# A nanobody against a MerR family regulator

The binder covered a largely helical surface of a MerR family transcriptional regulator from Pseudomonadota, where hydrophobic side chains lay beside charged ones. Every binding effect described here was a prediction drawn from modeled structures, not a measurement.

Target sequence: MTTHIAEGVWLNTSDICSFDHLVEVSGLTRDDLSDLIEAGIIEPSNQDPGNYFFYTHCIVIARTARRLRDDFELDSHGLALTLKLLDRIDRLETELADAQARLGMSRHAGR

Starting nanobody sequence: QVQLVESGGGLVQPGRSLRLSCAASGYLFDIYNLAWYRQAPGKQRELVASIGWNLRINYADSVKGRFTISRDNGKNTVYLQMNSLKPEDTAVYYCNVLVYGYWGQGTQVTVSS

In silico complex, binder last:
């Protein structure tokens, strides 16, 4: 049995919610959410812009976005940049862990 | 600086379950990518499961279908639900923030008949 990391999946990908519900439960404005969708941070589950639906893991992303916006007083562009960087970090760390498993290397401790 | 405290380990029979918890301190828990590692005697530390800030999840092949990682950002806590435990799961389990590997003392899980 290999010890490499399997390709990632998102929690709660079987449940969906509407755009209006996402606004309600996240605490972001409709404009904030629209900006995150346009930036590719939050991806609808469907292709109908007049009636977007989202997997429920998007609720967590939206709530984290609200906290960052509020805690750091970010404008919409700063928020989008921050979330894109966080997403890139997650993907790079996942790729690194997978590469280390395929090479039989242990992950290096911090510092 | 992030502090991590693992709990929930113990001695159990094969086929039983345990739930590990990791209480985290530190600013902005919500943006951390969190993981559970384990280290059995004489073996290298290995990644068991990870959960990203965006709920993206990865599992080691050896635990897929038996273990479930989750997080509660309201409680600054990450969990590992371990079902259908096997003797091969015996190890010290560590909670970790992926970007920098701060390690606590871990929690011992022992699975034996």
């Amino acid at each position: 049995m290999t010890t490499h990391i399997a390709e990632g999946v998102w929690l709660n990908t079987s449940d969906i919610c509407s755009f209006d519900h996402l606004v309600e439960v996240s605490g972001l404005t409709r404009d904030d959410l629209s900006d995150l969708i346009e930036a590719g941070i939050i991806e609808p589950s469907n292709q109908d812009p007049g009636n977007y639906f989202f997997y429920t893991h998007c609720i967590v992303i939206a709530r984290t976005a609200r906290r960052l916006r509020d805690d750091f007083e970010l404008d919409s562009h700063g928020l989008a940049l921050t979330l894109k960087l966080l997403d890139r970090i997650d993907r790079l760390e996942t790729e690194l862990a997978d590469a280390q498993a395929r090479l039989g290397m242990s992950r290096h401790a911090g510092r | 600086q992030v502090q991590l405290v693992e709990s929930g380990g113990g001695l159990v029979q094969p086929g039983r379950s345990l739930r590990l918890s990791c209480a985290a301190s530190g600013y902005l828990f919500d943006i951390y990518n969190l993981a559970w590692y384990r280290q059995a005697p004489g073996k290298q530390r290995e990644l068991v499961a990870s959960i990203g800030w965006n709920l993206r999840i990865n599992y080691a092949d050896s635990v897929k279908g038996r273990f479930t990682i989750s997080r509660d950002n309201g409680k600054n806590t990450v969990y590992l639900q371990m079902n259908s435990l096997k003797p091969e799961d015996t190890a010290v389990y560590y909670c970790n923030v992926l970007v920098y590997g701060y390690w606590g003392q871990g929690t011992q899980v022992t699975v034996s008949s």

Residues were numbered sequentially along each chain, without an antibody numbering scheme. Each step applied one or more swaps to the reference, the best binder up to that point, and was compared with it.

## CDR1 and CDR2 along the target helices

Step 1 combined p.Asp30Ser, p.Trp53Ile, p.Arg56Lys and p.Val99Ile. Binder Asp30 and Arg56 had formed salt bridges with target Arg67 and Asp90, Trp53 had rested on target Ile61, Thr64, Leu83, Leu86 and Asp87, and Val99 had met target Glu93. The predicted binding verdict was strongly unfavorable. No reliable placement emerged; losing the broad indole ring was one plausible cause among several.

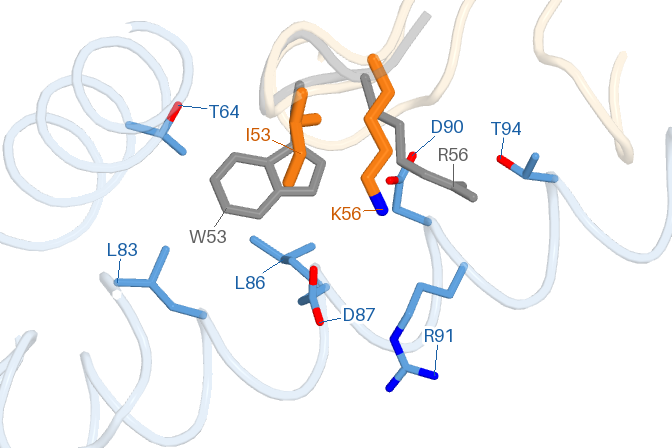
The p.Trp53Ile and p.Arg56Lys swaps near target Leu83, Leu86 and Asp90, with old side chains gray, new ones orange and target residues blue. Each close-up shows one of several predicted models, with close polar atoms joined by dashes; some don't hold up in repeat predictions, and the text doesn't count them.

In step 2, p.Tyr27Phe removed the hydroxyl from a ring that had grazed target Asp71 and Phe72. The binder was predicted to hold the target about as firmly, and the reference stood. Phe27 had no lasting contact, suggesting that this position contributed little in that design.

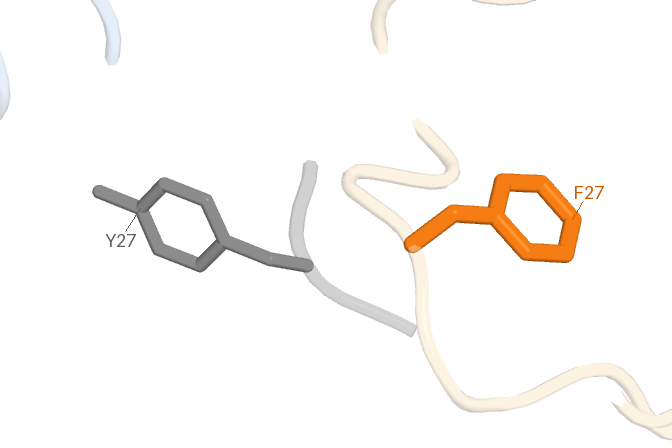
The p.Tyr27Phe swap, with the old binder overlaid on the new pose and no target residue close enough to draw.

Step 3 introduced p.Asp30Gln, p.Trp53Phe, p.Asn54Phe and p.Leu98Glu. Asp30 had paired with target Arg67, Trp53 had hydrogen-bonded to the backbone of target Leu86, and Asn54 and Leu98 had touched target Ile61 and Glu93, respectively. Modeled engagement faded sharply, leaving no dependable pose. Phenylalanine cannot donate the indole's hydrogen bond, and Glu98 may have repelled target Glu93, but neither effect was isolated.

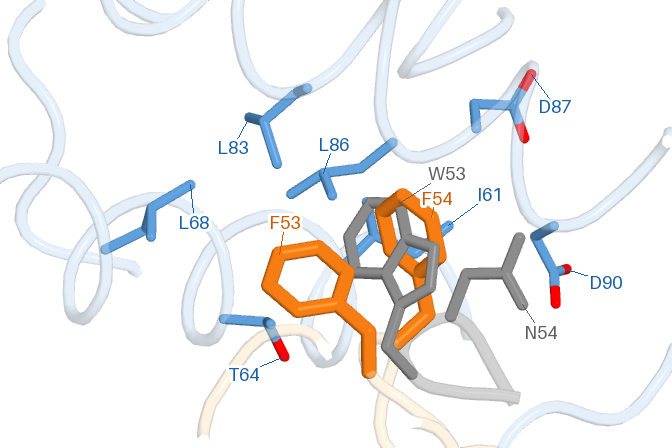
The p.Trp53Phe and p.Asn54Phe swaps near target Ile61, Leu83 and Leu86.

Step 4, p.Arg56Met, replaced a residue that had bridged to target Asp90 and hydrogen-bonded to target Thr94, close to the like-charged target Arg91. Predicted affinity stayed roughly level, and the swap was not kept. The binder repositioned, with Met56 only brushing Asp90. Relief of repulsion may have offset the lost bonds.

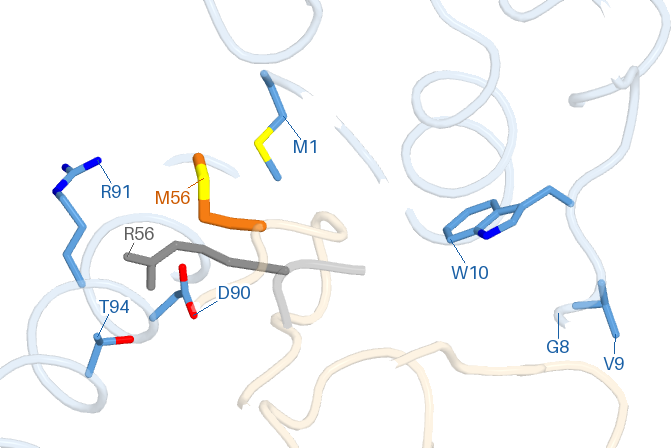
The p.Arg56Met swap near target Asp90, Arg91 and Thr94.

Step 5 joined p.Ile31Leu, p.Ile57Leu, p.Leu98Gln and p.Gly101His. Ile31 had touched target Leu68 and Leu86, Ile57 target Leu11, and Leu98 target Glu93, while Gly101 had no regular partner. Together they made predicted binding much weaker. The complex could not be placed with confidence, so the cause remained unresolved.

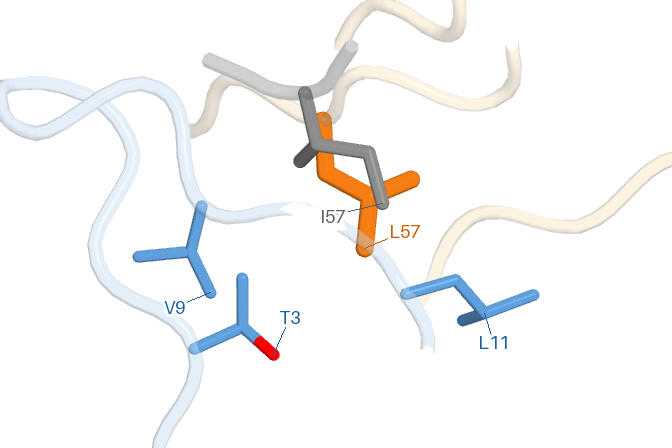
The p.Ile57Leu swap near target Val9 and Leu11.

Step 6 paired p.Leu28Val, at a contact with target Phe72, with p.Arg56Gly, at the bridge to target Asp90. The computed verdict was unfavorable, and the pose was uncertain. Since methionine had been tolerated at position 56, the lost charge seemed an insufficient explanation; glycine's flexibility or valine's shorter reach may have mattered.

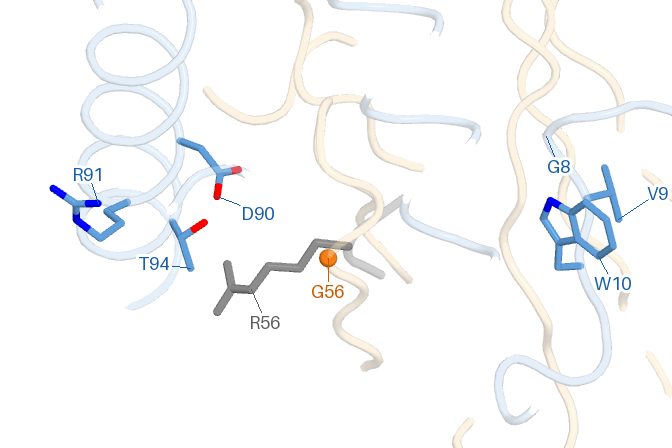
The p.Arg56Gly swap near target Asp90, Arg91 and Thr94.

## The acidic patch and the CDR2 edge

In step 7, p.Asn33Lys and p.Val99Arg replaced residues that had both hydrogen-bonded to target Glu93, the valine through its backbone. The modeled binder held the target less firmly. Lys33 and Arg99 formed salt bridges with target Asp90 and Glu93, respectively, but binder Trp53 lost its hydrogen bond to target Leu86. The longer side chains may have disturbed the neighboring fit.

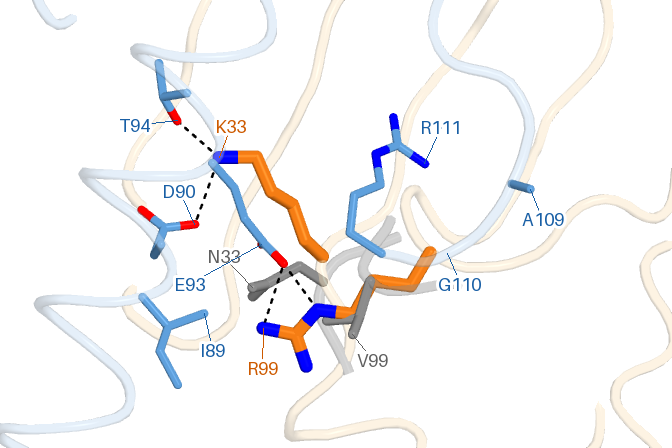
The p.Asn33Lys and p.Val99Arg swaps near target Asp90, Glu93 and Thr94.

Step 8, p.Leu55Glu, altered a contact with target His57 and Val60. Predicted engagement faded. Glu55 retained only Val60, and a carboxylate probably paid a desolvation cost beside that nonpolar side chain.

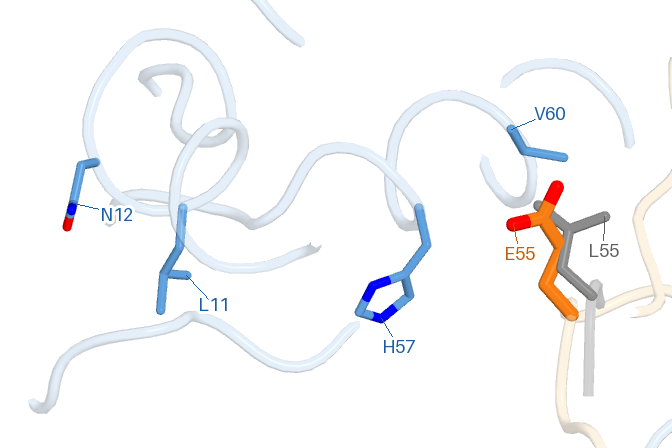
The p.Leu55Glu swap near target His57 and Val60.

Step 9, p.Val99Asn, changed a residue that had leaned against target Glu93 and bonded to it through the binder's backbone. Predicted affinity rose, and this variant became the reference. Asn99 hydrogen-bonded to the backbone of Glu93 and touched target Leu96, suggesting that a compact polar side chain suited this stretch of helix.

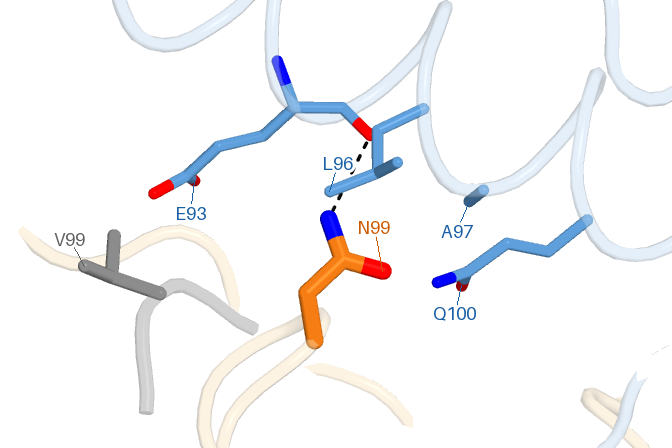
The p.Val99Asn swap near target Glu93 and Leu96, with the old binder overlaid on the new pose.

## CDR1 and CDR3 on either side of the site

Step 10 combined p.Leu28Gly, p.Ile31Thr, p.Ile57Thr and p.Asn99Ser. In the reference, Leu28 had touched target Leu68 and Phe72, Ile31 target Leu68 and Leu86, Ile57 target Val9 and Leu11, and Asn99 target Glu93 and Leu96. The swaps made predicted binding stronger, and all were carried forward. Thr31 kept its partners and Ser99 bonded to Glu93, while Gly28 and Thr57 made little or no contact. Binder Tyr27 and Asp30 gained hydrogen bonds to target Arg67 and Thr64, respectively. Smaller side chains may have let CDR1 settle closer, though no single swap could be credited.

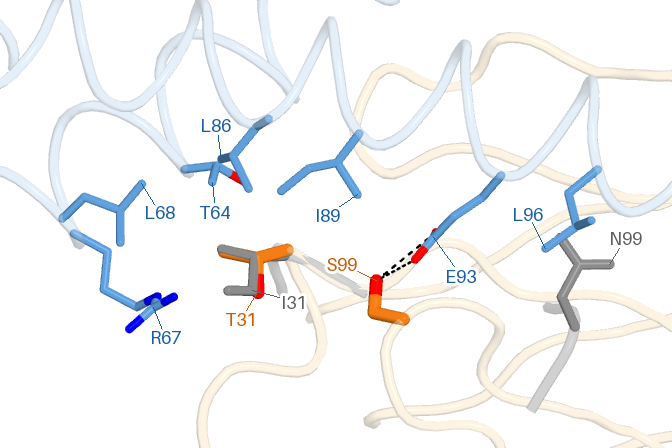
The p.Ile31Thr and p.Asn99Ser swaps near target Leu68, Leu86 and Glu93.

Step 11, p.Tyr100Leu, replaced a residue without a consistent target partner. The predicted verdict was neutral, and tyrosine stayed. Leu100 likewise found no partner, consistent with a position outside the interface.

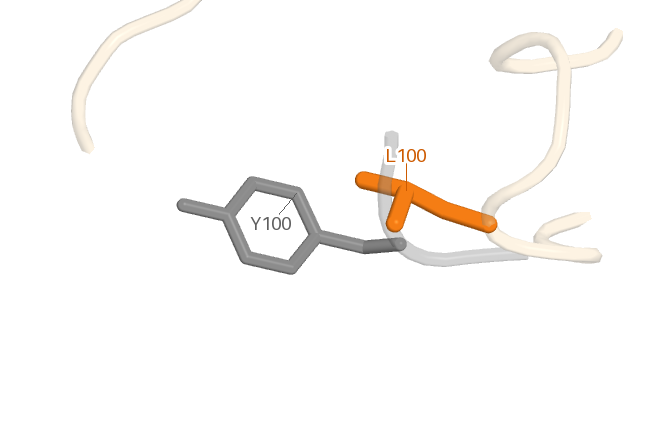
The p.Tyr100Leu swap, with no target residue close enough to draw.

## CDR2 and the surface around target Ile61

Step 12 introduced p.Gly28Phe and p.Asn54Arg. Gly28 had skimmed target Arg67, and Asn54 had touched target Ile61 and hydrogen-bonded to target Asp87. The binder was predicted to hold the target far less firmly. Phe28 reached target Phe72, and Arg54 bonded to Asp87 and the backbone of target Ile41. However, the binder moved, and Tyr27 and Asp30 lost their recently gained hydrogen bonds, suggesting that added bulk had displaced CDR1.

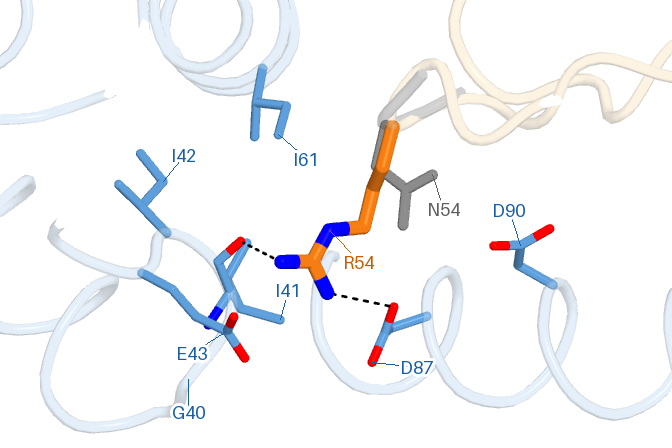
The p.Asn54Arg swap near target Ile41, Ile61 and Asp87.

Step 13 combined p.Tyr27Glu, p.Asp30Gln, p.Asn54Lys and p.Arg56Leu. Tyr27 had engaged target Arg67, Asp71 and Phe72; Asp30, target Thr64 and Arg67; Asn54, target Ile61 and Asp87; and Arg56, target Asp90 and Thr94. Modeled engagement faded steeply. In an altered pose, Lys54 bridged to Asp87, but Glu27 scarcely reached Arg67, Gln30 lost aspartate's polar bonds, and Leu56 disengaged. These losses probably outweighed the new bridge.

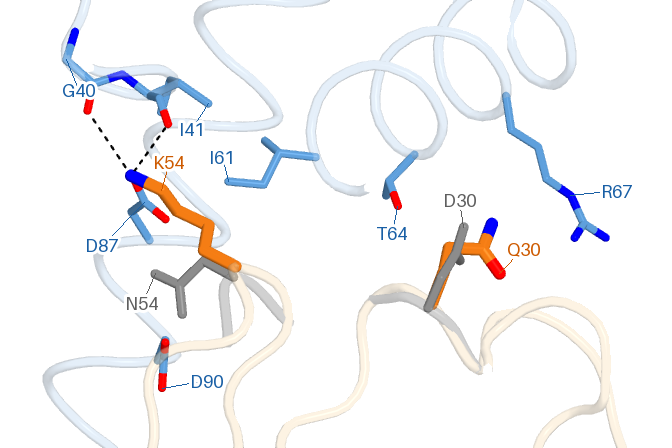
The p.Asn54Lys and p.Asp30Gln swaps near target Thr64, Arg67 and Asp87.

Step 14 paired p.Leu55Gly with p.Gly101Asn. Leu55 had rested against target His57 and Val60, whereas Gly101 had remained free. Predicted affinity rose, and both swaps entered the reference. Gly55 lightly touched target Trp10 and Leu11, and Asn101 had no stable partner. Elsewhere, binder Leu98 reached target Ala97, Ser99 switched to bonding the backbone of target Glu93, and Arg56 lay against target Asp90 but released target Thr94. The contacts did not clearly explain the gain, although leucine at position 55 was evidently dispensable.

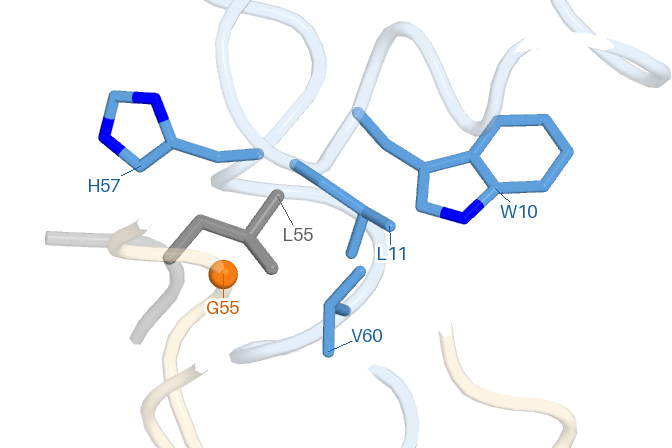
The p.Leu55Gly swap near target Trp10, Leu11, His57 and Val60.

Step 15, p.Asn54Gln, lengthened by one methylene a residue that now touched only target Ile61. The swap made predicted binding much weaker. Gln54 gained a hydrogen bond to target Asp87, but binder Trp53 lost contact with that residue, and Arg56 lost its bridge to target Asp90. The extra length probably unsettled the loop.

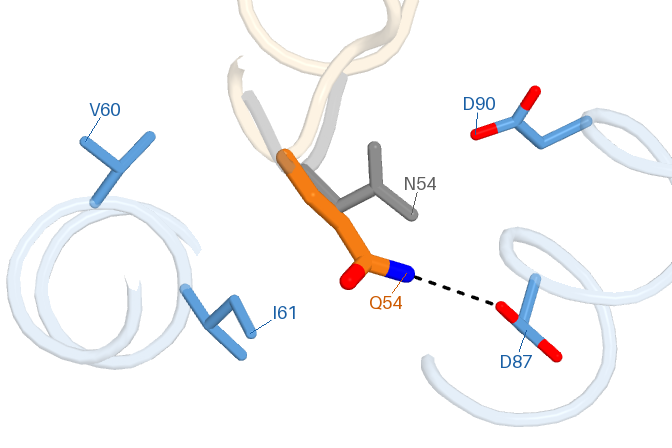
The p.Asn54Gln swap near target Ile61, Asp87 and Asp90.

Step 16 combined p.Asn54Arg and p.Arg56Glu, at the contacts with target Ile61 and Asp90, respectively. The computed verdict was unfavorable. Arg54 again bonded to target Ile41 and Asp87, but the binder shifted, Glu56 made no lasting contact, and Trp53 lost its hydrogen bond to target Leu86. Bulk at position 54 and repulsion from Asp90 could both have contributed.

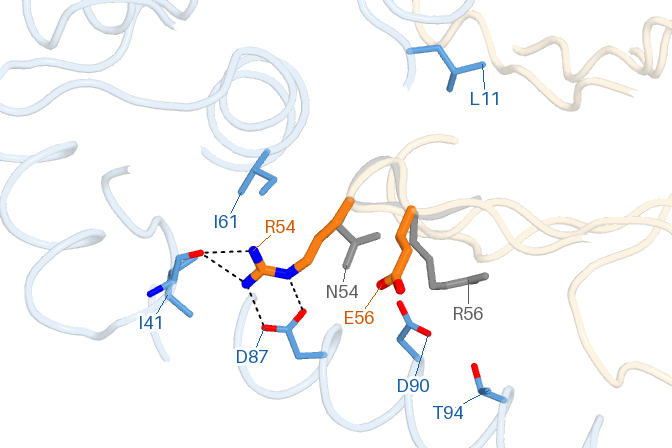
The p.Asn54Arg and p.Arg56Glu swaps near target Ile41, Asp87 and Asp90.

## The whole interface

The best design came from step 14 and carried p.Leu28Gly, p.Ile31Thr, p.Leu55Gly, p.Ile57Thr, p.Val99Ser and p.Gly101Asn relative to the start. It was predicted to bind far better than the starting nanobody, with a confidently modeled interface.

Final nanobody sequence: QVQLVESGGGLVQPGRSLRLSCAASGYGFDTYNLAWYRQAPGKQRELVASIGWNGRTNYADSVKGRFTISRDNGKNTVYLQMNSLKPEDTAVYYCNVLSYNYWGQGTQVTVSS

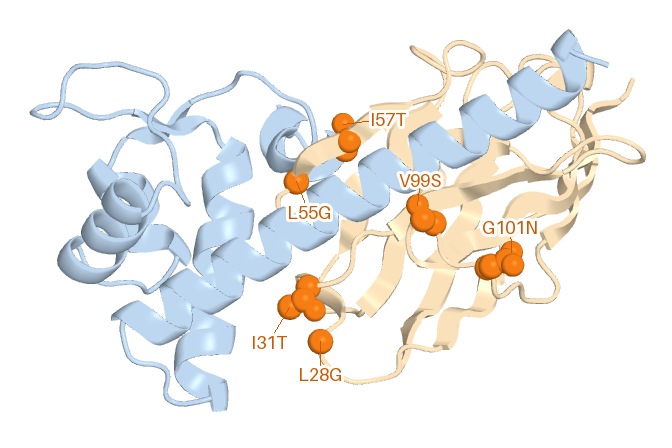
The final complex, with the target pale blue, the binder pale orange and side chains differing from the start as orange spheres.

The predictions favored a large aromatic hydrogen-bond donor, binder Trp53, on the patch around target Ile61, Leu83 and Leu86, and an acidic Asp30 against target Thr64 and Arg67, although neither was changed alone. Binder Tyr27 added ring contact and hydrogen bonds around target Arg67, Asp71 and Phe72, and Thr31 covered target Leu68 and Leu86. Along the helix bearing target Asp90 and Glu93, the favored arrangement was neutral Asn33, nonpolar Leu98 and a small polar residue at binder position 99. Binder Arg56 paired with Asp90, though methionine was tolerated earlier.

The predictions argued against glutamate at binder position 55 and against enlarging Asn54, as every variant with a larger residue there fared worse. They also disfavored long basic side chains introduced together at positions 33 and 99. Overall, they favored compact residues around the main contacts over new salt bridges that came at the expense of the existing fit.